# Tuning a nanobody against a rhodanese domain-containing protein

The target was a rhodanese domain-containing protein from Flavobacteriaceae: MKPIYLGVFLVLLMSCSTFYQDHVTLLEAPEFQKQISESDALQLIDVRTLKEFKEGAITGAVNMNLNDDDFQKQLATLDKEKPVYVYCRTGIRSKDATIIMAENGFEEIYELSGGYRSYKKD

The starting binder was this nanobody, numbered sequentially along its chain: DVQLVESGGGVVQPGGSLRLSCVASGYAVSDLIMGWYRQAPGKEREKVAHILRDGGANYADSAKGRFTISRDESKNTVYLQMNSLRPEDTAAYYCRALDVDSLAEYWGQGTLVTVSS

Modelled complex:
Amino acid sequence: MKPIYLGVFLVLLMSCSTFYQDHVTLLEAPEFQKQISESDALQLIDVRTLKEFKEGAITGAVNMNLNDDDFQKQLATLDKEKPVYVYCRTGIRSKDATIIMAENGFEEIYELSGGYRSYKKD
Amino acid sequence: DVQLVESGGGVVQPGGSLRLSCVASGYAVSDLIMGWYRQAPGKEREKVAHILRDGGANYADSAKGRFTISRDESKNTVYLQMNSLRPEDTAAYYCRALDVDSLAEYWGQGTLVTVSS
Repeated sequence: MKPIYLGVFLVLLMSCSTFYQDHVTLLEAPEFQKQISESDALQLIDVRTLKEFKEGAITGAVNMNLNDDDFQKQLATLDKEKPVYVYCRTGIRSKDATIIMAENGFEEIYELSGGYRSYKKD
Repeated sequence: DVQLVESGGGVVQPGGSLRLSCVASGYAVSDLIMGWYRQAPGKEREKVAHILRDGGANYADSAKGRFTISRDESKNTVYLQMNSLRPEDTAAYYCRALDVDSLAEYWGQGTLVTVSS
């Protein structure tokens, strides 16, 4: 009977920042492009305005404007257990979006560093 | 360090209005994700609204159409305008600030809202 080596089970309680870091990865444009091109069931989210989206967007993106009243409700249409790829114009809005997504239970989030501007120049 | 001070709570009749204020110090409110949360007796704390760094606002279903979050950068203050109040809106209301770079979370002490007939 193994009694005394049950081990000290250290339950490491994750802080908000540790939880975010475990679930959100910032990708540079080349790696972002590579990963979305290899995805079978791509969840690529453009959090810019509809106007911005119509003027040019990454192929395969679905527009979910971060500033719409129902943005969080729209997230419910996504599979939170599968990767989600998110971008905006420059990265400011998408950073906020990744925080909201992590708080809403998304387990694997990829953010495009530098946003659509960076992707286009690639 | 961010410090948050809420005010504006009180006792009102159903159908009434209140405006909650959250004065922030230490950081500009436009550099933070700001939000209002509430906790009714015996219930878990729930989000009511948030306002993002670019000004985009979102609301819980229970608040849509009745509550408005806004901010005044000149006073470094975030507001929650609450209209058409109902008894189920009775709760302690808390201001929350999130620093997106450090992911540090700050809470105010809360302000009580009581809606009773």

All structures and binding outcomes described here were computed, and none was measured in an experiment.

## CDR2 against target L66 and D96

Round 1 introduced R53N and G56K, and the modeling suggested much looser binding than for the starting design, which served as the baseline. Binder R53 had formed a salt bridge with target D96, hydrogen-bonded to it through its own backbone, and bonded to the backbone of target I92. Binder G56 had only grazed target N67. The variant could not be placed reliably on the target. A short, neutral asparagine cannot replace a salt bridge, which may explain the loss, although the new lysine could also have contributed.

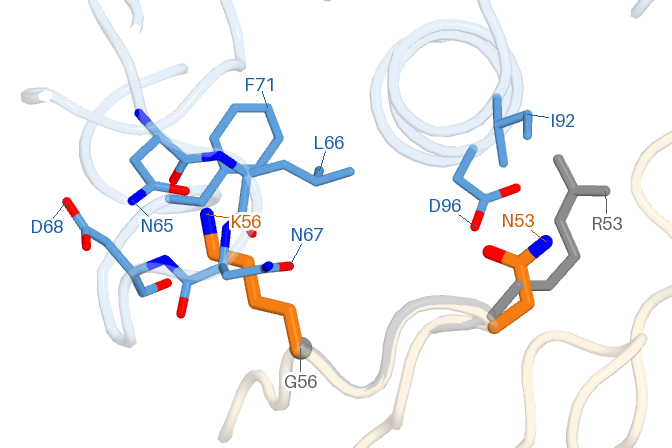
R53N and G56K overlaid on the baseline pose near target N67, I92 and D96, with old side chains gray, new ones orange and target residues blue. Only one of the repeated predictions is pictured each time, with dashes for its possible hydrogen bonds; only those that persist from model to model count as bonds in the text.

After L52K in round 2, the binder was predicted to hold the target far more loosely than the baseline did. Binder L52 had rested against target L66 and D96, whereas the lysine variant had no dependable binding position. A nearby aspartate might seem to invite a positive charge, but the cost of burying that charge beside a leucine probably outweighed any attraction.

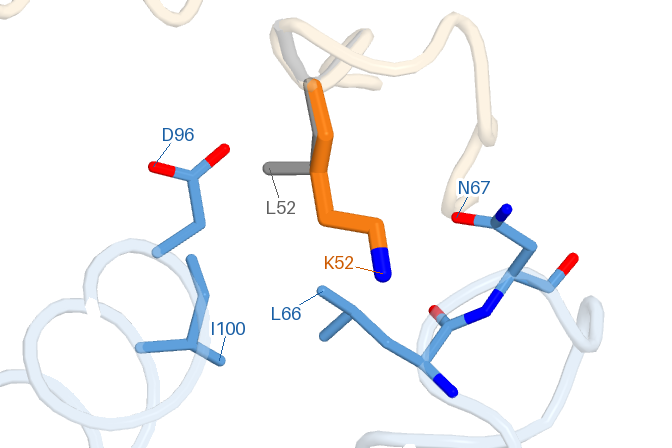
L52K overlaid on the baseline pose, with target L66, N67, D96 and I100.

In terms of predicted binding, L52F in round 3 was a large improvement over the baseline. The phenylalanine kept the contacts with target L66 and D96 and also reached I100. Farther along CDR2, binder N58 gained a hydrogen bond to the backbone of target L66, while binder Y59 settled against target D69 and bonded to it through its own backbone. The larger nonpolar ring seemed to fill the space between L66 and I100 better, helping the neighboring residues to seat. This variant became the baseline.

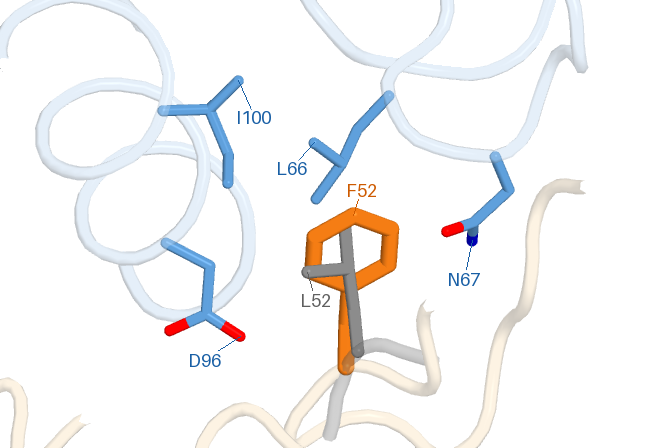
L52F among target L66, N67, D96 and I100.

## CDR3 near target Y20, alongside CDR2

Round 4 combined Y59M with L103K, and the variant won against the baseline on predicted affinity. In CDR2, M59 preserved both the packing on target D69 and the backbone hydrogen bond, which needs no particular side chain. In CDR3, K103 kept the leucine's backbone pairing with target Y20, gave up contact with target Q21, and added a salt bridge to target D22. That charge pair was a plausible source of the gain, but neither mutation was tried alone. Both were carried forward.

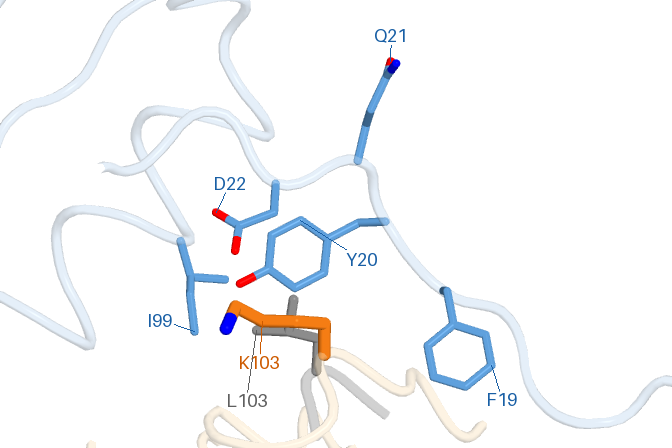
L103K beside target Y20, Q21, D22 and I99.

Round 5 tried R53Y with Y106D, and computed affinity was greatly diminished versus the baseline. No trustworthy complex emerged. Tyrosine offers bulk and a hydroxyl, but lacks the positive charge that binder R53 had presented to target D96. The other mutation put an acid in place of a CDR3 ring that had leaned on target S17, so either change could have done harm.

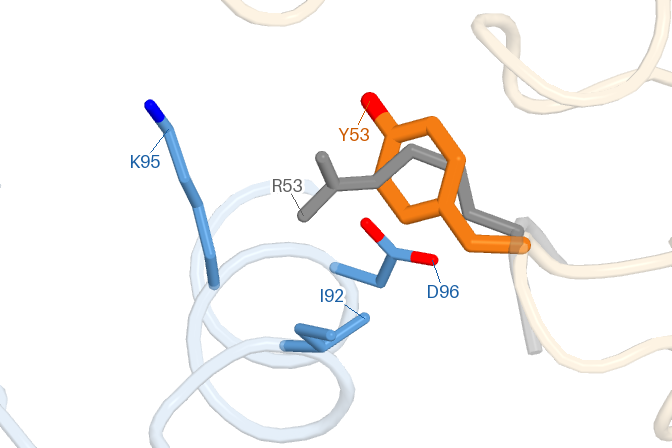
R53Y overlaid on the baseline pose, with target I92, K95 and D96.

In round 6, a variant carrying D54G, D101S and K103P was compared with the baseline, and its predicted binding was judged far worse. Binder D54 had hydrogen-bonded to target N67 and lain against R93, while binder D101 had only brushed target K95. Proline at binder position 103 has neither a charge for target D22 nor a backbone NH, and it restricts loop shape. With the variant's placement uncertain, these possible causes could not be separated.

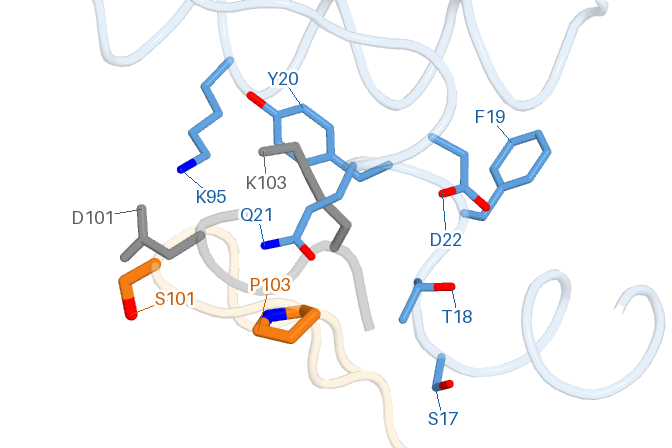
K103P and D101S near target Y20, D22 and K95.

## The CDR2 loop and the CDR3 contacts around target E103

Round 7 paired R53N with G56N, and the modeling pointed to much weaker binding than the baseline's. As in round 1, no convincing arrangement on the target was found. Using a neutral residue instead of lysine at binder position 56 brought no rescue, which cast suspicion on the shared loss of R53. Both variants also removed a glycine, however, and the loop may have needed its backbone freedom.

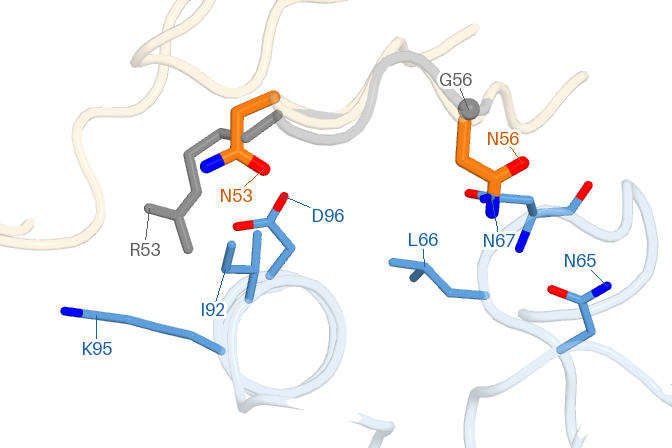
R53N and G56N overlaid on the baseline pose near target N67, I92 and D96.

With F52I and E105I in round 8, the binder was expected to grip the target much less tightly than the baseline did. Binder I52 still touched target L66 and I100 but no longer D96, and the hydrogen bonds from binder positions 58 and 59 gained in round 3 disappeared. In CDR3, I105 lost the glutamate's hydrogen bonds to target T18. New contacts, including a salt bridge from binder K47 to target E103, did not compensate. Isoleucine may have been the wrong shape to replace the ring, though the CDR3 losses could have mattered too.

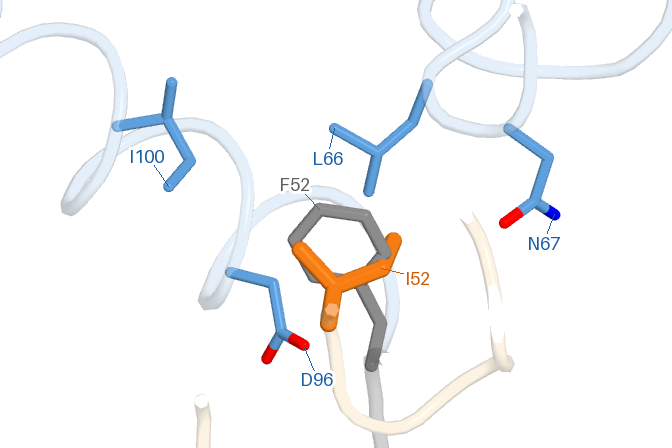
F52I with target L66, N67, D96 and I100.

For predicted binding, D54N with L98I in round 9 was a long step backward from the baseline. Binder D54 had sat by target N67 and R93, and binder L98 had made only glancing contact with target I99 and E103. Both mutations preserved size, yet the variant had no well-defined place on the target. Removing a negative charge beside R93 was one possible cause, and adding a branch close to the CDR3 backbone was another.

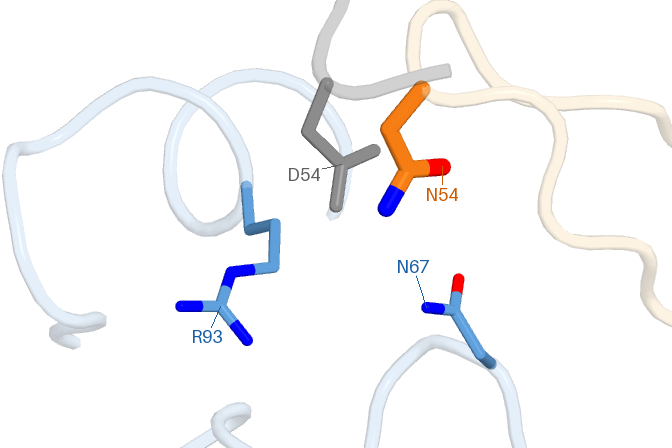
D54N next to target N67 and R93.

Round 10 brought together R53D, R96L and Y106D, and the variant lost heavily to the baseline on computed affinity. It removed the arginines that had paired with target D96 and E103, along with the tyrosine that had touched target S17, and it gave no reliable complex. Making the binder more negative probably suited this acidic stretch of helix poorly, especially with binder D53 where it would face target D96.

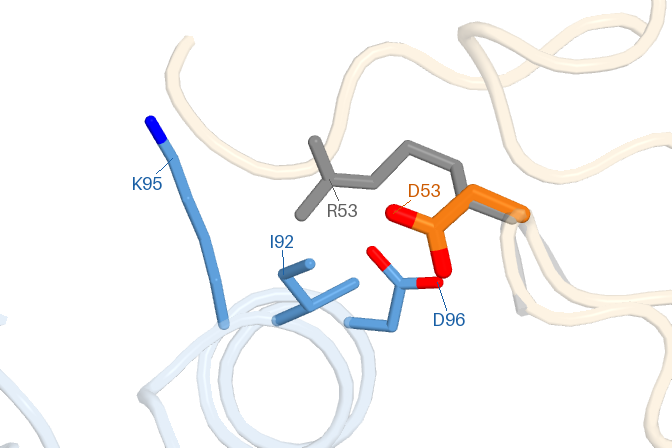
R53D overlaid on the baseline pose, with target I92, K95 and D96.

Round 11 tested R96W alone, which left predicted affinity sharply reduced from the baseline. The salt bridge from binder R96 in CDR3 to target E103 gave way to a faint contact from the tryptophan. This single mutation suggested that bulk could not stand in for charge here, although the large ring may also have fitted poorly within the binder.

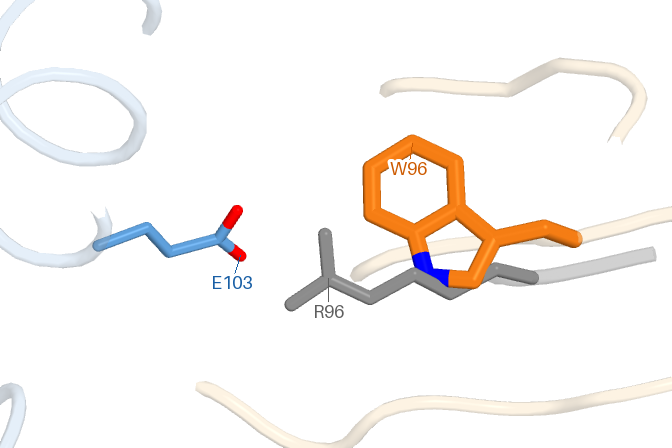
R96W opposite target E103.

## CDR1, CDR2 and CDR3 around target K95 to I100

When I33L and F52L were weighed against the baseline in round 12, modeled binding was judged much poorer. In CDR1, L33 stayed on target I99 but lost D96. In CDR2, L52 kept only target L66, and binder N58 and M59 lost their hydrogen bonds to target L66 and D69. Both mutations preserved nonpolar character, so the thinner packing suggested that size and shape mattered as well.

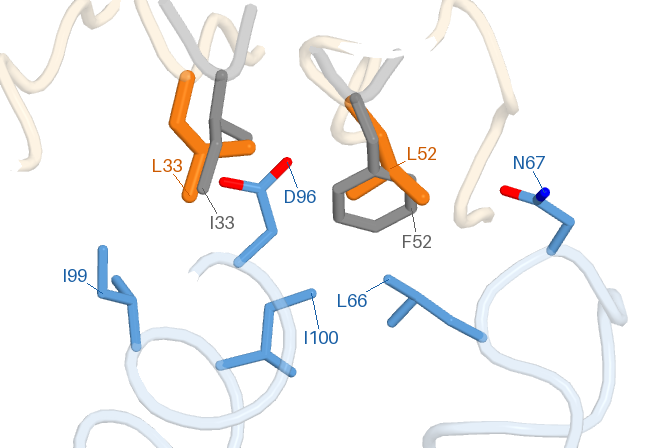
F52L and I33L with target L66, D96, I99 and I100.

Round 13 combined F52L, M59Y and D99A, and the modeled complex indicated far looser binding than the baseline's. Binder L52 reached target L66 and I100 but not D96, binder Y59 made no lasting contact, and binder A99 merely skimmed target Y20. Binder R53 and N58 also lost their bonds to the target backbone. Since Y59 had engaged target D69 in round 3, its detachment here may have followed from losing F52, though an effect of D99A could not be excluded.

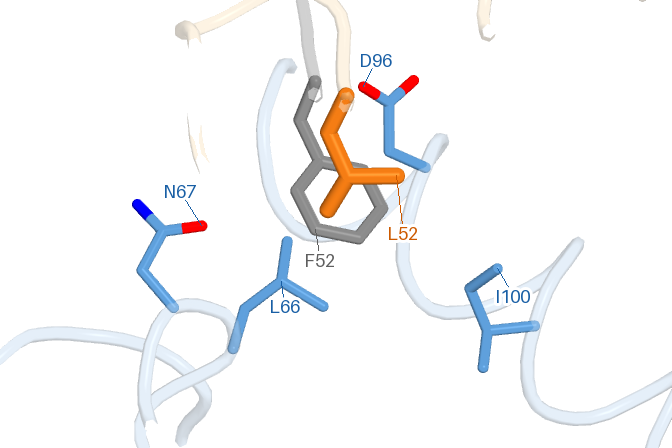
F52L beside target L66, N67, D96 and I100.

After A57G and V100R in round 14, the binder's predicted hold was much weaker than the baseline's. Binder G57 gained a backbone hydrogen bond to target N67. Binder R100 kept the valine's packing on target K95 and I99, bonded to the K95 backbone and formed a salt bridge with target E111. However, it also brought a positive charge close to K95, while binder R53 lost its bond to target I92 and binder M59 its packing on target D69. The new polar contacts apparently did not repay those costs.

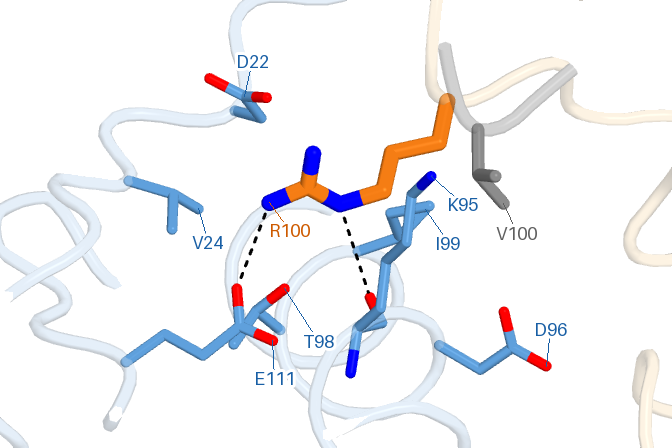
V100R among target K95, I99 and E111.

As for computed binding, A57E, D101N and E105F in round 15 amounted to a major setback from the baseline. Binder position 57 stayed at the fringe of target N67 and D69, and N101 lost a marginal contact with target K95. Binder F105 lay against target Y20 but gave up the hydrogen bonds to T18, and binder M59 no longer rested on target D69. The lost bonds, or an added acid near D69, could have accounted for the decline.

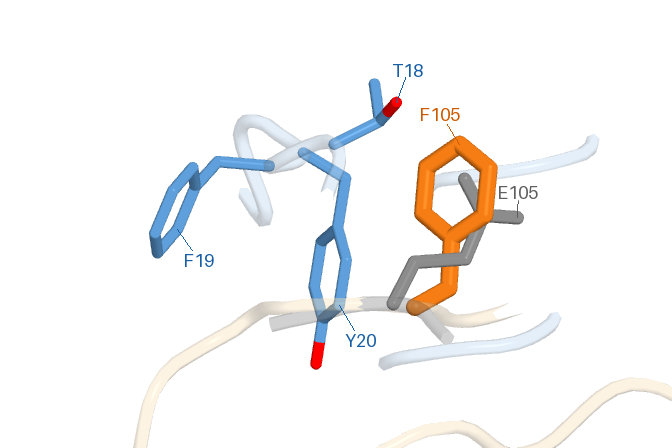
E105F alongside target T18, F19 and Y20.

In round 16, the F52Y variant lost to the baseline on predicted affinity by a wide margin. The tyrosine touched the same target residues, L66, D96 and I100, and binder N58 even gained a hydrogen bond to the backbone of target D68. The contacts did not explain the result. One possibility was that the added hydroxyl had to shed water without finding a partner in a largely nonpolar site.

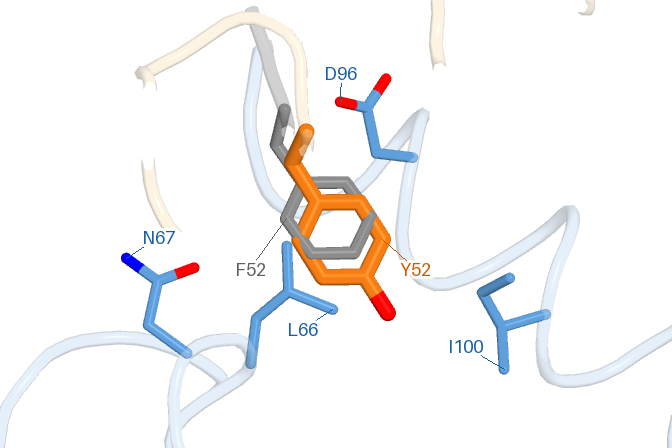
F52Y with target L66, N67, D96 and I100.

Round 17 made F52I and R53M together, and expected affinity fell far below the baseline's. The variant's position on the target remained unresolved. Methionine resembles the long nonpolar stem of arginine but lacks the charged tip that had paired with target D96. Because the neighboring phenylalanine was removed at the same time, the loss could not be assigned to either mutation.

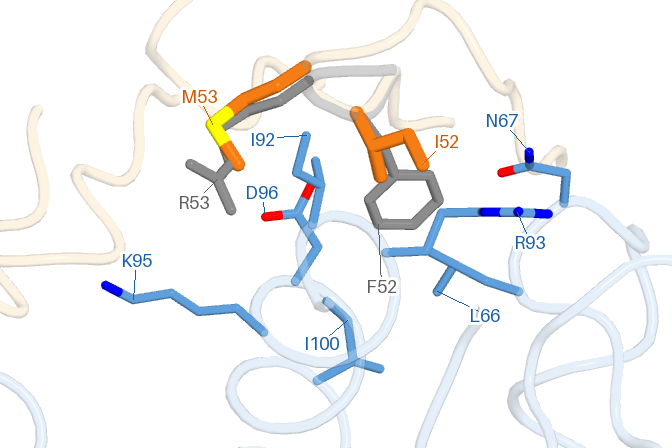
R53M and F52I overlaid on the baseline pose near target L66, I92, D96 and I100.

The I33N variant was assessed against the baseline in round 18, and its binding was predicted to be far worse. Binder I33 had nestled against target D96 and I99, and without it no credible complex formed. Asparagine is not much smaller than isoleucine, so the likely problem was a polar amide facing the nonpolar side chain of I99.

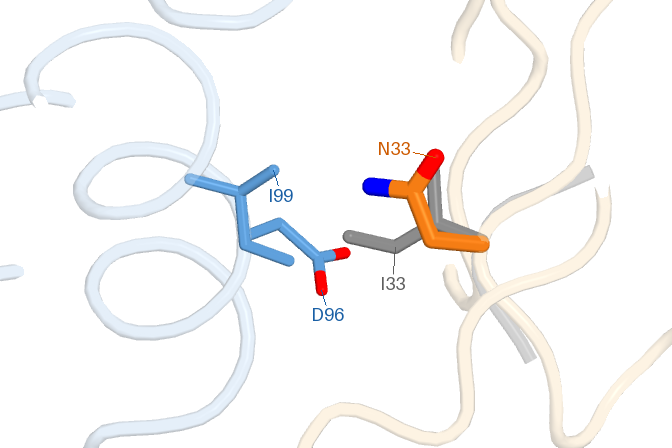
I33N near target D96 and I99.

## CDR3 between target T18 and E103

Round 19 introduced D101Y, K103L and E105R, and the modeled complex suggested tighter binding than the baseline, which still dated from round 4. Binder E105 had hydrogen-bonded to target T18 but sat close to the like charge of target E103. Arginine gave up those bonds and instead lay against E103 in a salt bridge. Binder L103 traded the lysine's contacts with target Y20 and its salt bridge for packing on target Q21, D22 and I99, while binder Y101 made no persistent contact. Turning repulsion into attraction was the most plausible explanation, though no variant isolated it. All three mutations were kept.

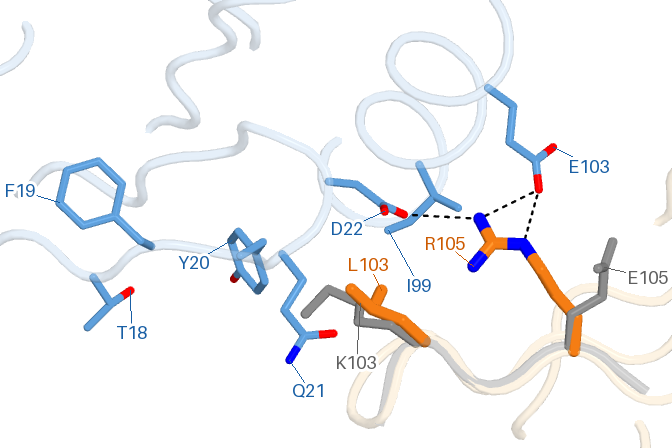
K103L and E105R with target T18, Q21, D22, I99 and E103.

## The interface as a whole

The best design came from round 19 and was predicted to bind far better than the start. It carried L52F, Y59M, D101Y and E105R, with position 103 back at its original leucine.

Its sequence was: DVQLVESGGGVVQPGGSLRLSCVASGYAVSDLIMGWYRQAPGKEREKVAHIFRDGGANMADSAKGRFTISRDESKNTVYLQMNSLRPEDTAAYYCRALDVYSLARYWGQGTLVTVSS

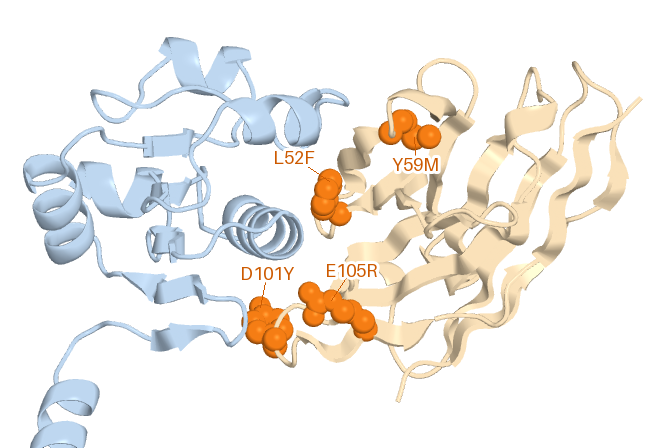
The whole final complex, with the target pale blue, the binder pale orange and the side chains that differ from the start as orange spheres.

The predictions favored closely fitted nonpolar side chains over target L66, I99 and I100. The clearest preference was for phenylalanine at binder position 52, where single mutations showed leucine, lysine and tyrosine to be much poorer. Isoleucine at binder position 33 suited target I99, with binder L98, V100 and L103 completing the packing around it.

Around that patch, the predictions favored complementary charges: binder R53 facing target D96, binder R96 and R105 facing target E103, and binder D54 beside target R93. Only R96 was probed alone, so the other preferences were inferred from combined mutations, although every variant lacking R53 fared badly. Hydrogen bonds from binder positions 58 and 59 to target L66 and D69 accompanied the better designs. Position 59 accepted tyrosine or methionine, and position 103 leucine or lysine.

The predictions argued against polar groups at binder positions 33 and 52, against stripping arginines from opposite the target's acidic helix, and against adding contacts elsewhere at the expense of those made by CDR2.